Fitting a nanobody to a helix and its neighboring strand

How can one binder satisfy charged groups, oily side chains and exposed backbone within a small patch? That is the problem posed by this site on a bacterial iron-only hydrogenase system regulator, where a helix bearing acidic, basic and nonpolar residues lies beside a short strand.

The target sequence is: MRRIAVIGAILEKPGVSQKAFNDTISSFKGIVKGRMGIPVAEEDLAVISITLQGDLDEINALTGKLGNLPGVTVRTAVSSDLKAGGA

The starting binder, a nanobody of 122 residues, is: QVQLQESGGGLVQPGGSLRLSCAASGFTVIDYFMSWVRQAPGEGREWVSYIYSRSTKTYYARSVKGRFTIARDNVKNTLYLLMDSLKSDDTAVYYCARNGVDKETNEIEIHWGQGTQVTVSS

Backbone model:
Amino acid sequence: MRRIAVIGAILEKPGVSQKAFNDTISSFKGIVKGRMGIPVAEEDLAVISITLQGDLDEINALTGKLGNLPGVTVRTAVSSDLKAGGA
Amino acid sequence: QVQLQESGGGLVQPGGSLRLSCAASGFTVIDYFMSWVRQAPGEGREWVSYIYSRSTKTYYARSVKGRFTIARDNVKNTLYLLMDSLKSDDTAVYYCARNGVDKETNEIEIHWGQGTQVTVSS
């Protein structure tokens, strides 16, 4: 069923995986509500958060694909089941 | 307790076929997003196929589309990968994976099997 989720991602040496990371997100653009990235250049890192709304299976697919990229660590928090009229 | 056990790998000649099995315990396979992921020697992991929870919707990597089929057997609580027309490039360790939401953390947690080796060689 539909969920709201956030992916928190840390990319070590982001030049290695950044293109694949972005291409993967683009293939799931139907569930992406927003993203924010902060480069941490002195540590050779990028921190990216991605807000999702969509089918849990799509959120699972995106999480798995991003987490398998070299140097990419992800955690995905998922909302509880939302009833009609949520929040 | 979630457990995944792969089997059915082995040595096969090019053009051959294999059926991989992933026996699941601690959960019901039809209720979860399930996948097969492979890793060839010296390479990163490749997402081969997945099947959506309580659905016949599937996805295949371009490298295997038309040759591989993912399927569930709900009676045996088992996930399958049927591999036809095998090529040397299909040589890899194949892992079964289940995505779920951890109730304590509300985070997606992926459970992996130990993998089964497939070797395609003449």
């Amino acid at each position: 069923m539909r969920r709201i989720a956030v992916i928190g991602a840390i990319l070590e040496k982001p030049g290695v995986s950044q293109k694949a990371f972005n291409d993967t997100i683009s293939s799931f653009k139907g569930i992406v509500k927003g993203r924010m990235g902060i480069p941490v250049a002195e540590e050779d890192l990028a921190v990216i958060s991605i807000t999702l709304q969509g089918d849990l299976d799509e959120i699972n697919a995106l999480t798995g694909k991003l987490g398998n990229l070299p140097g990419v660590t992800v955690r995905t928090a998922v909302s509880s089941d939302l009833k009609a009229g949520g929040a | 307790q979630v457990q995944l056990q792969e089997s059915g790998g082995g040595l096969v000649q090019p053009g051959g076929s294999l059926r991989l099995s992933c026996a699941a315990s601690g959960f019901t396979v039809i209720d979860y997003f399930m996948s097969w992921v492979r890793q060839a020697p010296g390479e990163g992991r490749e997402w081969v196929s997945y099947i959506y929870s309580r659905s016949t919707k599937t996805y295949y990597a371009r490298s295997v589309k038309g040759r591989f089929t993912i399927a569930r057997d709900n009676v045996k609580n088992t996930l399958y990968l049927l591999m036809d027309s095998l090529k040397s490039d299909d040589t890899a360790v194949y892992y079964c994976a289940r995505n779920g939401v951890d109730k304590e953390t509300n985070e997606i947690e992926i459970h992996w099997g130990q993998g089964t080796q497939v070797t395609v060689s003449s």

All structures and outcomes here are computed predictions, untested by experiment. Residues are numbered sequentially along each chain, with no antibody numbering scheme. Every edit is made in the binder, and each design is built from and compared with the best design so far, initially the starting one.

The first design makes two edits, F to P at position 33 and Y to R at position 52. In CDR1, F33 rests against the target's D57, N60 and A61; in CDR2, Y52 touches target D57 and hydrogen bonds to E58. Is the result predicted to be a worse binder? Yes, far worse, and the starting design stays. No reliable bound arrangement emerges. Removing two rings from the helix may cost too much contact, but the edits cannot be judged separately.

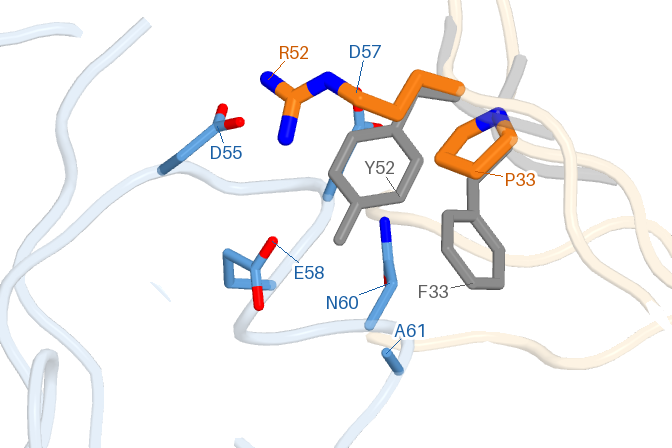
F to P at position 33 and Y to R at position 52 are overlaid on the earlier pose, with old side chains gray, new ones orange, and target residues, including D57, E58, N60 and A61, blue. In every panel, a dashed line is a polar contact in that particular model; the text goes by what most predictions agree on, which may be fewer bonds.

The binder's S53 hydrogen bonds to target D57 through both backbone and side chain, while E107 in CDR3 forms a salt bridge with target R75 and touches T76. Would S to H at position 53 with E to P at position 107 help or hurt? The pair is predicted to hurt greatly, leaving the binder's placement uncertain. Histidine may crowd D57, or proline may distort CDR3.

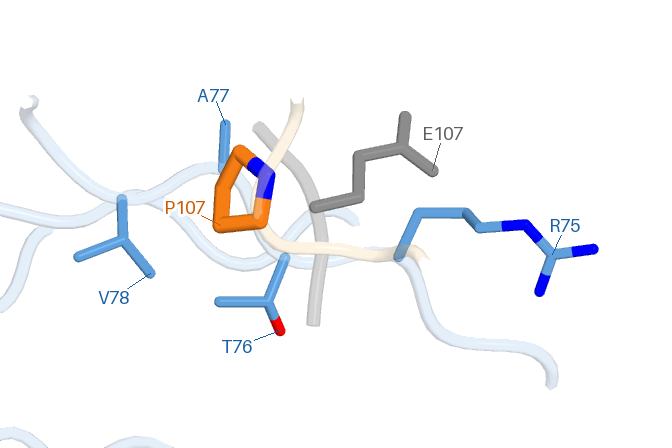
E to P at position 107 is shown beside target R75, T76, A77 and V78.

V101 in the binder's CDR3 lies against the target's L56 and V78. True or false: V to T at position 101 strengthens predicted binding? False; modelled binding gets weaker, and valine stays. No new contacts can be assigned with confidence. Threonine has nearly the shape of valine but trades a methyl for a hydroxyl, which probably suits these two oily neighbors poorly.

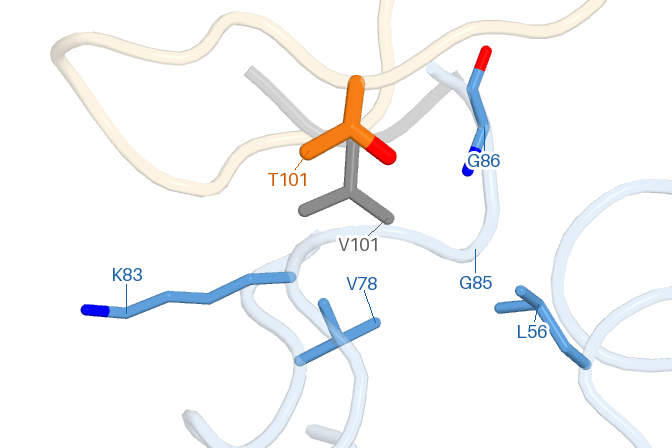
V to T at position 101 is shown with target residues including L56 and V78.

The binder's I108, also in CDR3, spans helix and strand, touching target I59, N60, T63, T76 and V78, and its backbone hydrogen bonds to that of T76. Is predicted binding worse after I to N at position 108 together with S to R at position 53, which replaces a partner of target D57? Yes, it is worse, with no dependable pose. Either the lost nonpolar contact or the bulk of arginine could be responsible.

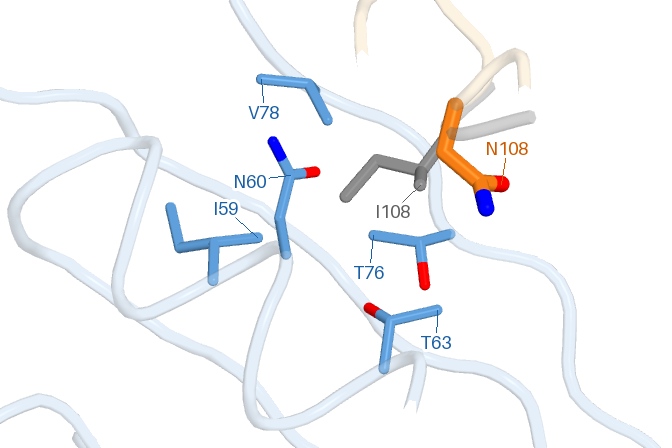
I to N at position 108 is shown among target I59, N60, T63, T76 and V78.

Would Y to K at position 52 with I to S at position 108 help or hurt? These edits replace the ring beside target D57 and E58 and the side chain between helix and strand. They hurt badly in the prediction, and the binder finds no convincing position. Lysine could in principle pair with the acids, but any such attraction seems too small to repay the lost packing.

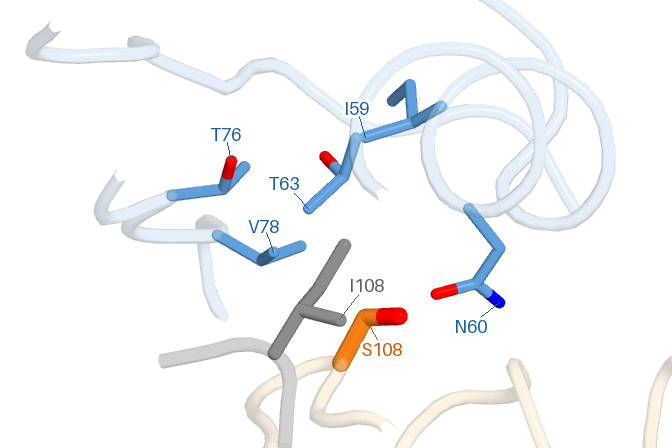
I to S at position 108 is overlaid on the earlier pose near target I59, N60, T63, T76 and V78.

In CDR2, Y50 leans on the target's A61 and K65, and S53 bonds to target D57. True or false: Y to G at position 50 with S to A at position 53 strengthens modelled binding? False; it weakens, and the contacts become uncertain. Glycine removes a whole ring and alanine a hydrogen-bonding hydroxyl, so either could loosen the hold on the helix.

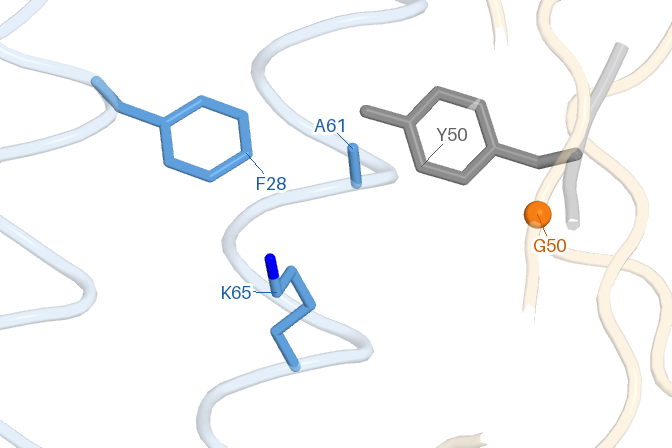
Y to G at position 50 is shown with target F28, A61 and K65.

Is the binder expected to be worse with I to N at position 108 alone, replacing only the isoleucine that sits between the target's helix and strand? Yes, predicted binding is worse, so this edit does harm even with S53 intact. There is no trustworthy pose to inspect, but a polar amide is probably a poor substitute for hydrocarbon next to target I59 and V78.

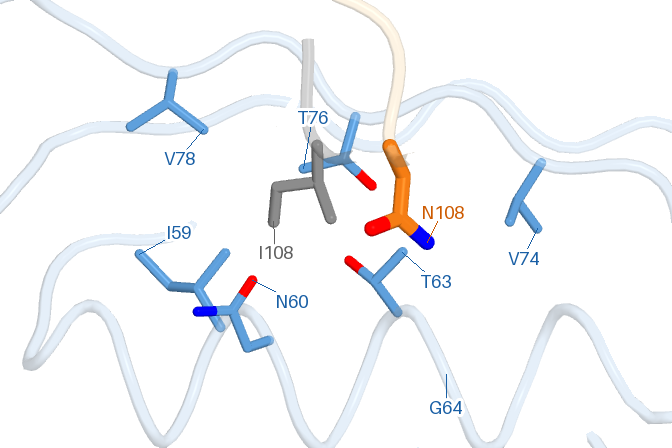
I to N at position 108 is overlaid on the earlier pose, with target residues including I59, T63, T76 and V78.

The binder's Y59, in CDR2, only grazes target K65. Would Y to L at position 59 help or hurt? Neither, really: computed binding is about the same, and the starting design is kept. Leucine brushes K65 just as lightly, which suggests that this position is too peripheral for the exchange to matter.

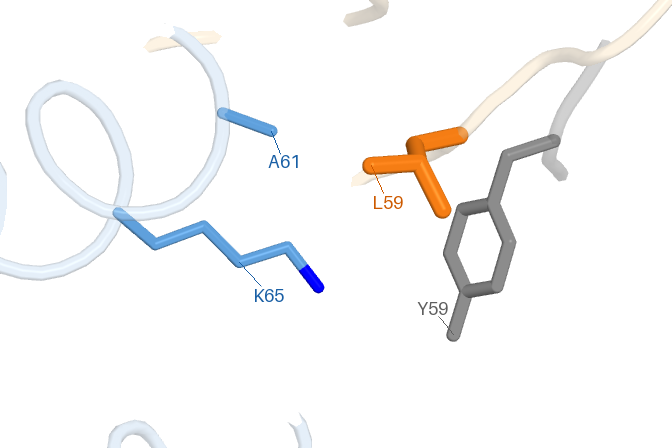
Y to L at position 59 is shown near target A61 and K65.

The binder's F33 covers target D57, N60 and A61, and its E107 pairs with target R75. True or false: F to I at position 33 with E to D at position 107 strengthens predicted binding? False; it becomes much weaker, with no settled placement. Both edits preserve chemical character, so geometry may be the trouble: isoleucine branches close to the backbone, and aspartate has less reach than glutamate.

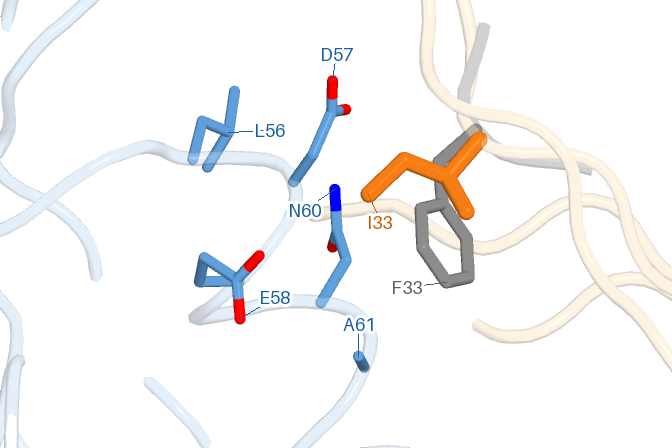
F to I at position 33 is overlaid on the earlier pose, with target residues including D57, N60 and A61.

Do F to R at position 33 and Y to E at position 52, replacing the two rings that meet target D57, make a worse binder in the prediction? Yes, a far worse one, whose contacts cannot be reliably described. Glutamate may be repelled by target D57 and E58, and arginine may be costly to bury against A61, although their shares of the loss are unknown.

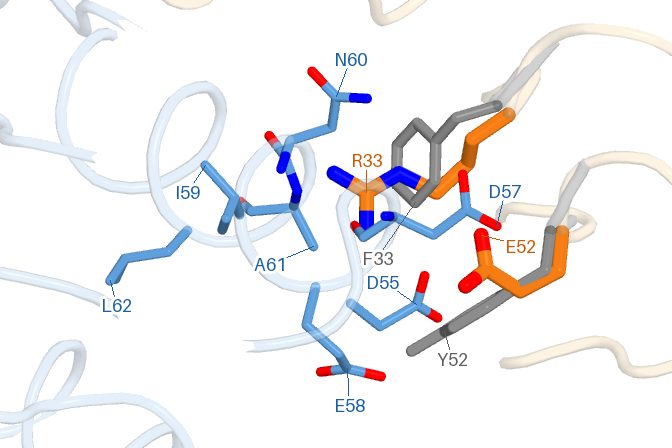
F to R at position 33 and Y to E at position 52 are overlaid on the earlier pose near target D57, E58, N60 and A61.

Would E to L at position 107 help or hurt, given that the binder's glutamate forms a salt bridge with target R75 and touches T76? It helps predicted binding, and this becomes the best design so far. L107 lies against target R75 and A77. An exposed salt bridge often gains little because water competes for both charges, so leucine may do better by covering alanine and the hydrocarbon stem of arginine.

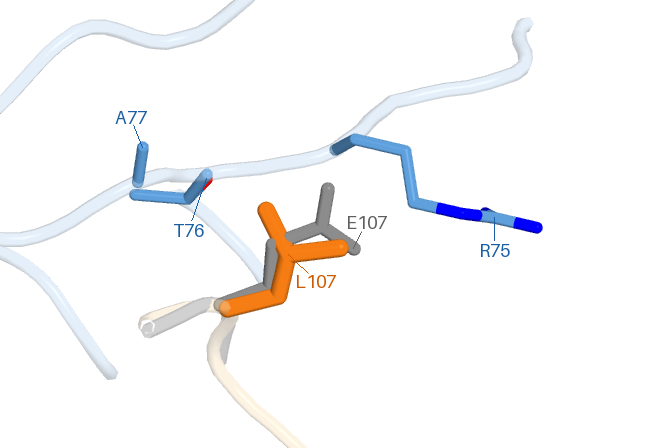
E to L at position 107 is shown beside target R75, T76 and A77.

With L107 carried forward, the binder's Y50 rests on target A61. True or false: Y to L at position 50 strengthens computed binding? False; it gets far weaker, so tyrosine stays. The bound arrangement is unclear. Nonpolar character alone seems insufficient here, and the reach or flat face of the ring may be what fits the helix.

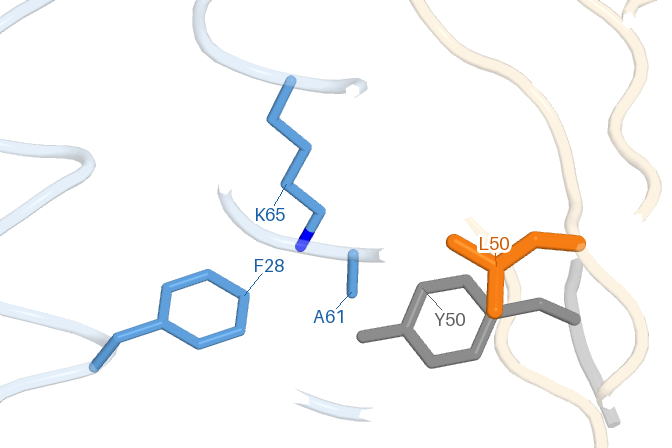
Y to L at position 50 is shown with target F28, A61 and K65.

The binder's F33 still meets target D57, N60 and A61, while its L107 meets target R75 and A77. Is predicted binding worse after F to K at position 33 and L to W at position 107? Yes, much worse, and no credible pose results. A partly buried lysine charge or an oversized tryptophan could each explain the loss.

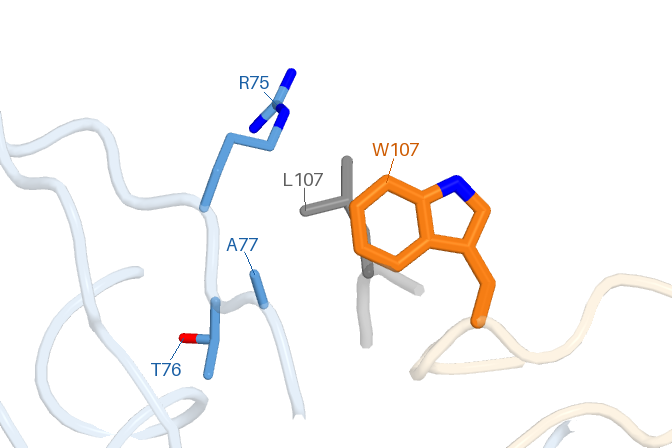
L to W at position 107 is overlaid on the earlier pose beside target R75, T76 and A77.

Would Y to K at position 52 with L to E at position 107 help or hurt? The tyrosine contacts target D57 and E58, and the leucine target R75 and A77. The edits are predicted to hurt severely, leaving no clear placement. Restoring glutamate gives up an earlier gain, but the size of the loss suggests that lysine also replaces the ring poorly, despite the acids nearby.

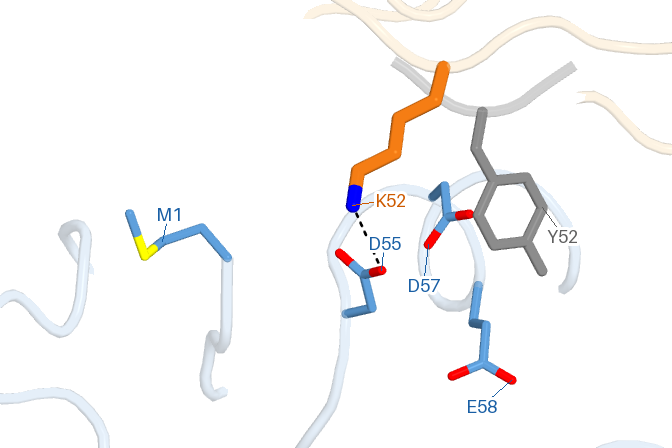
Y to K at position 52 is shown with target M1, D55, D57 and E58.

In CDR3, N99 touches and hydrogen bonds to target N60, whereas E104 has no lasting contact with the target. True or false: N to H at position 99 with E to Y at position 104 strengthens predicted binding? True, it improves, and both edits join L107 in the best design so far. H99 lies against N60 without the hydrogen bond, and Y104 finds no regular partner. These contacts do not explain the gain or show which edit supplies it.

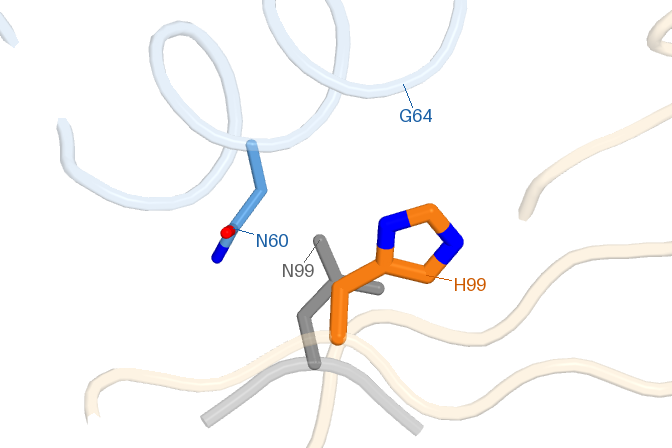
N to H at position 99 is shown near target N60 and G64.

The binder's F33 contacts target D57, N60 and A61, while its T58, in CDR2, makes no consistent contact. Is modelled binding worse after F to L at position 33 and T to S at position 58? No, it is better, and both edits are kept. L33 touches D57 and A61 but not N60. The binder's framework residue W47 loses contact with target A61 and G64, and its Y52 loses the hydrogen bond to target E58. Leucine may let the surfaces settle differently, but this pair alone cannot assign the credit.

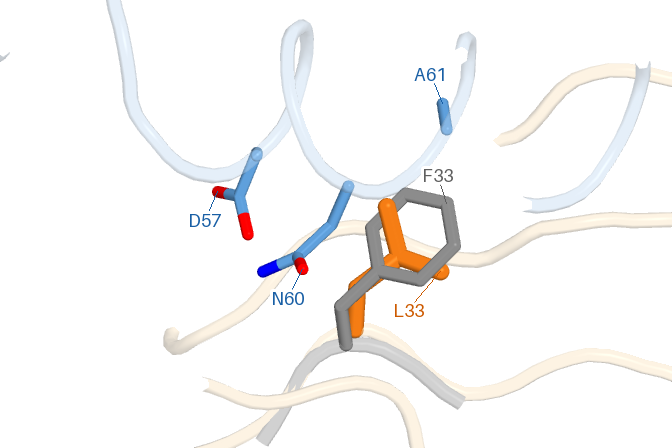
F to L at position 33 is shown against target D57, N60 and A61.

Would L to F at position 33 help or hurt, replacing the leucine on target D57 and A61 while the binder keeps S58? It hurts predicted binding, so leucine stays. Yet phenylalanine regains target N60, the binder's Y52 and K57 form a hydrogen bond and a salt bridge with target E58, and its Y59 meets target K65. This single edit shows that the preference lies with leucine itself. The added contacts do not explain why; perhaps the smaller side chain fits with less strain.

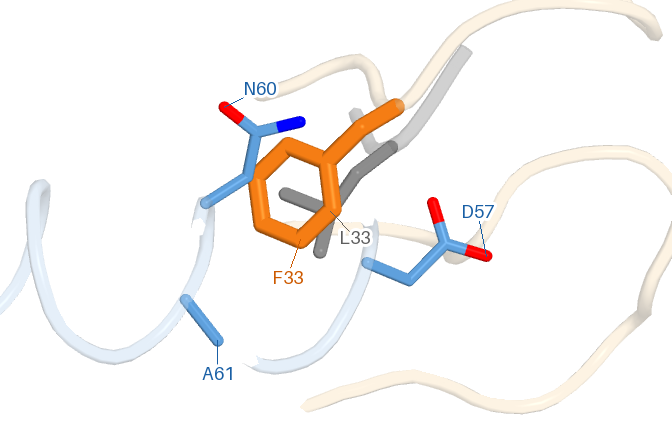
L to F at position 33 is shown against target D57, N60 and A61.

Which design comes out best overall? It carries L33, S58, H99, Y104 and L107, and is predicted to bind far better than the starting design, though confidence in its modelled interface is only moderate.

Its sequence is: QVQLQESGGGLVQPGGSLRLSCAASGFTVIDYLMSWVRQAPGEGREWVSYIYSRSTKSYYARSVKGRFTIARDNVKNTLYLLMDSLKSDDTAVYYCARHGVDKYTNLIEIHWGQGTQVTVSS

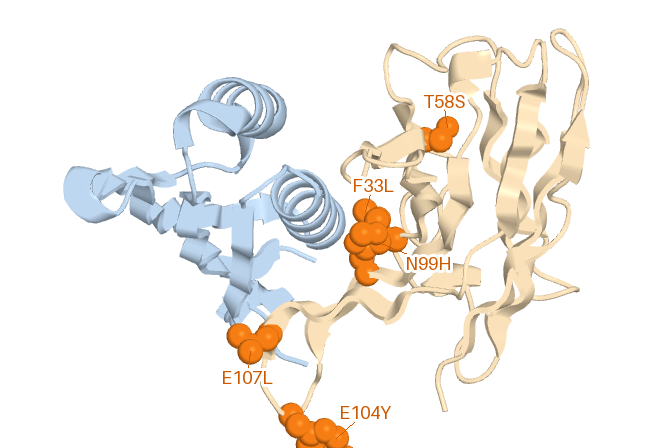
The whole final complex is shown with the target pale blue, the binder pale orange, and side chains that differ from the start as orange spheres.

What does this target want from a binder? Toward the strand, the predictions favor nonpolar side chains in CDR3: V101 against target L56 and V78, L107 against target A77, and I108 between strand and helix. Backbone hydrogen bonds from the binder's N106 and I108 to target V78 and T76 accompany this packing. Along the helix, they favor leucine over phenylalanine at binder position 33, tyrosine at 50 and probably tyrosine at 52. The best design also keeps the small, polar S53 bonded to target D57 and places H99 on target N60, though neither choice is tested alone.

What should a binder avoid? The predictions argue against polar replacements at positions 101 and 108 and against losing the ring at 50. Charged residues at 33 or 52 also fare badly, although always alongside another edit. Despite the charges on this site, the predictions favor well-fitted nonpolar contact over simply adding salt bridges or hydrogen bonds.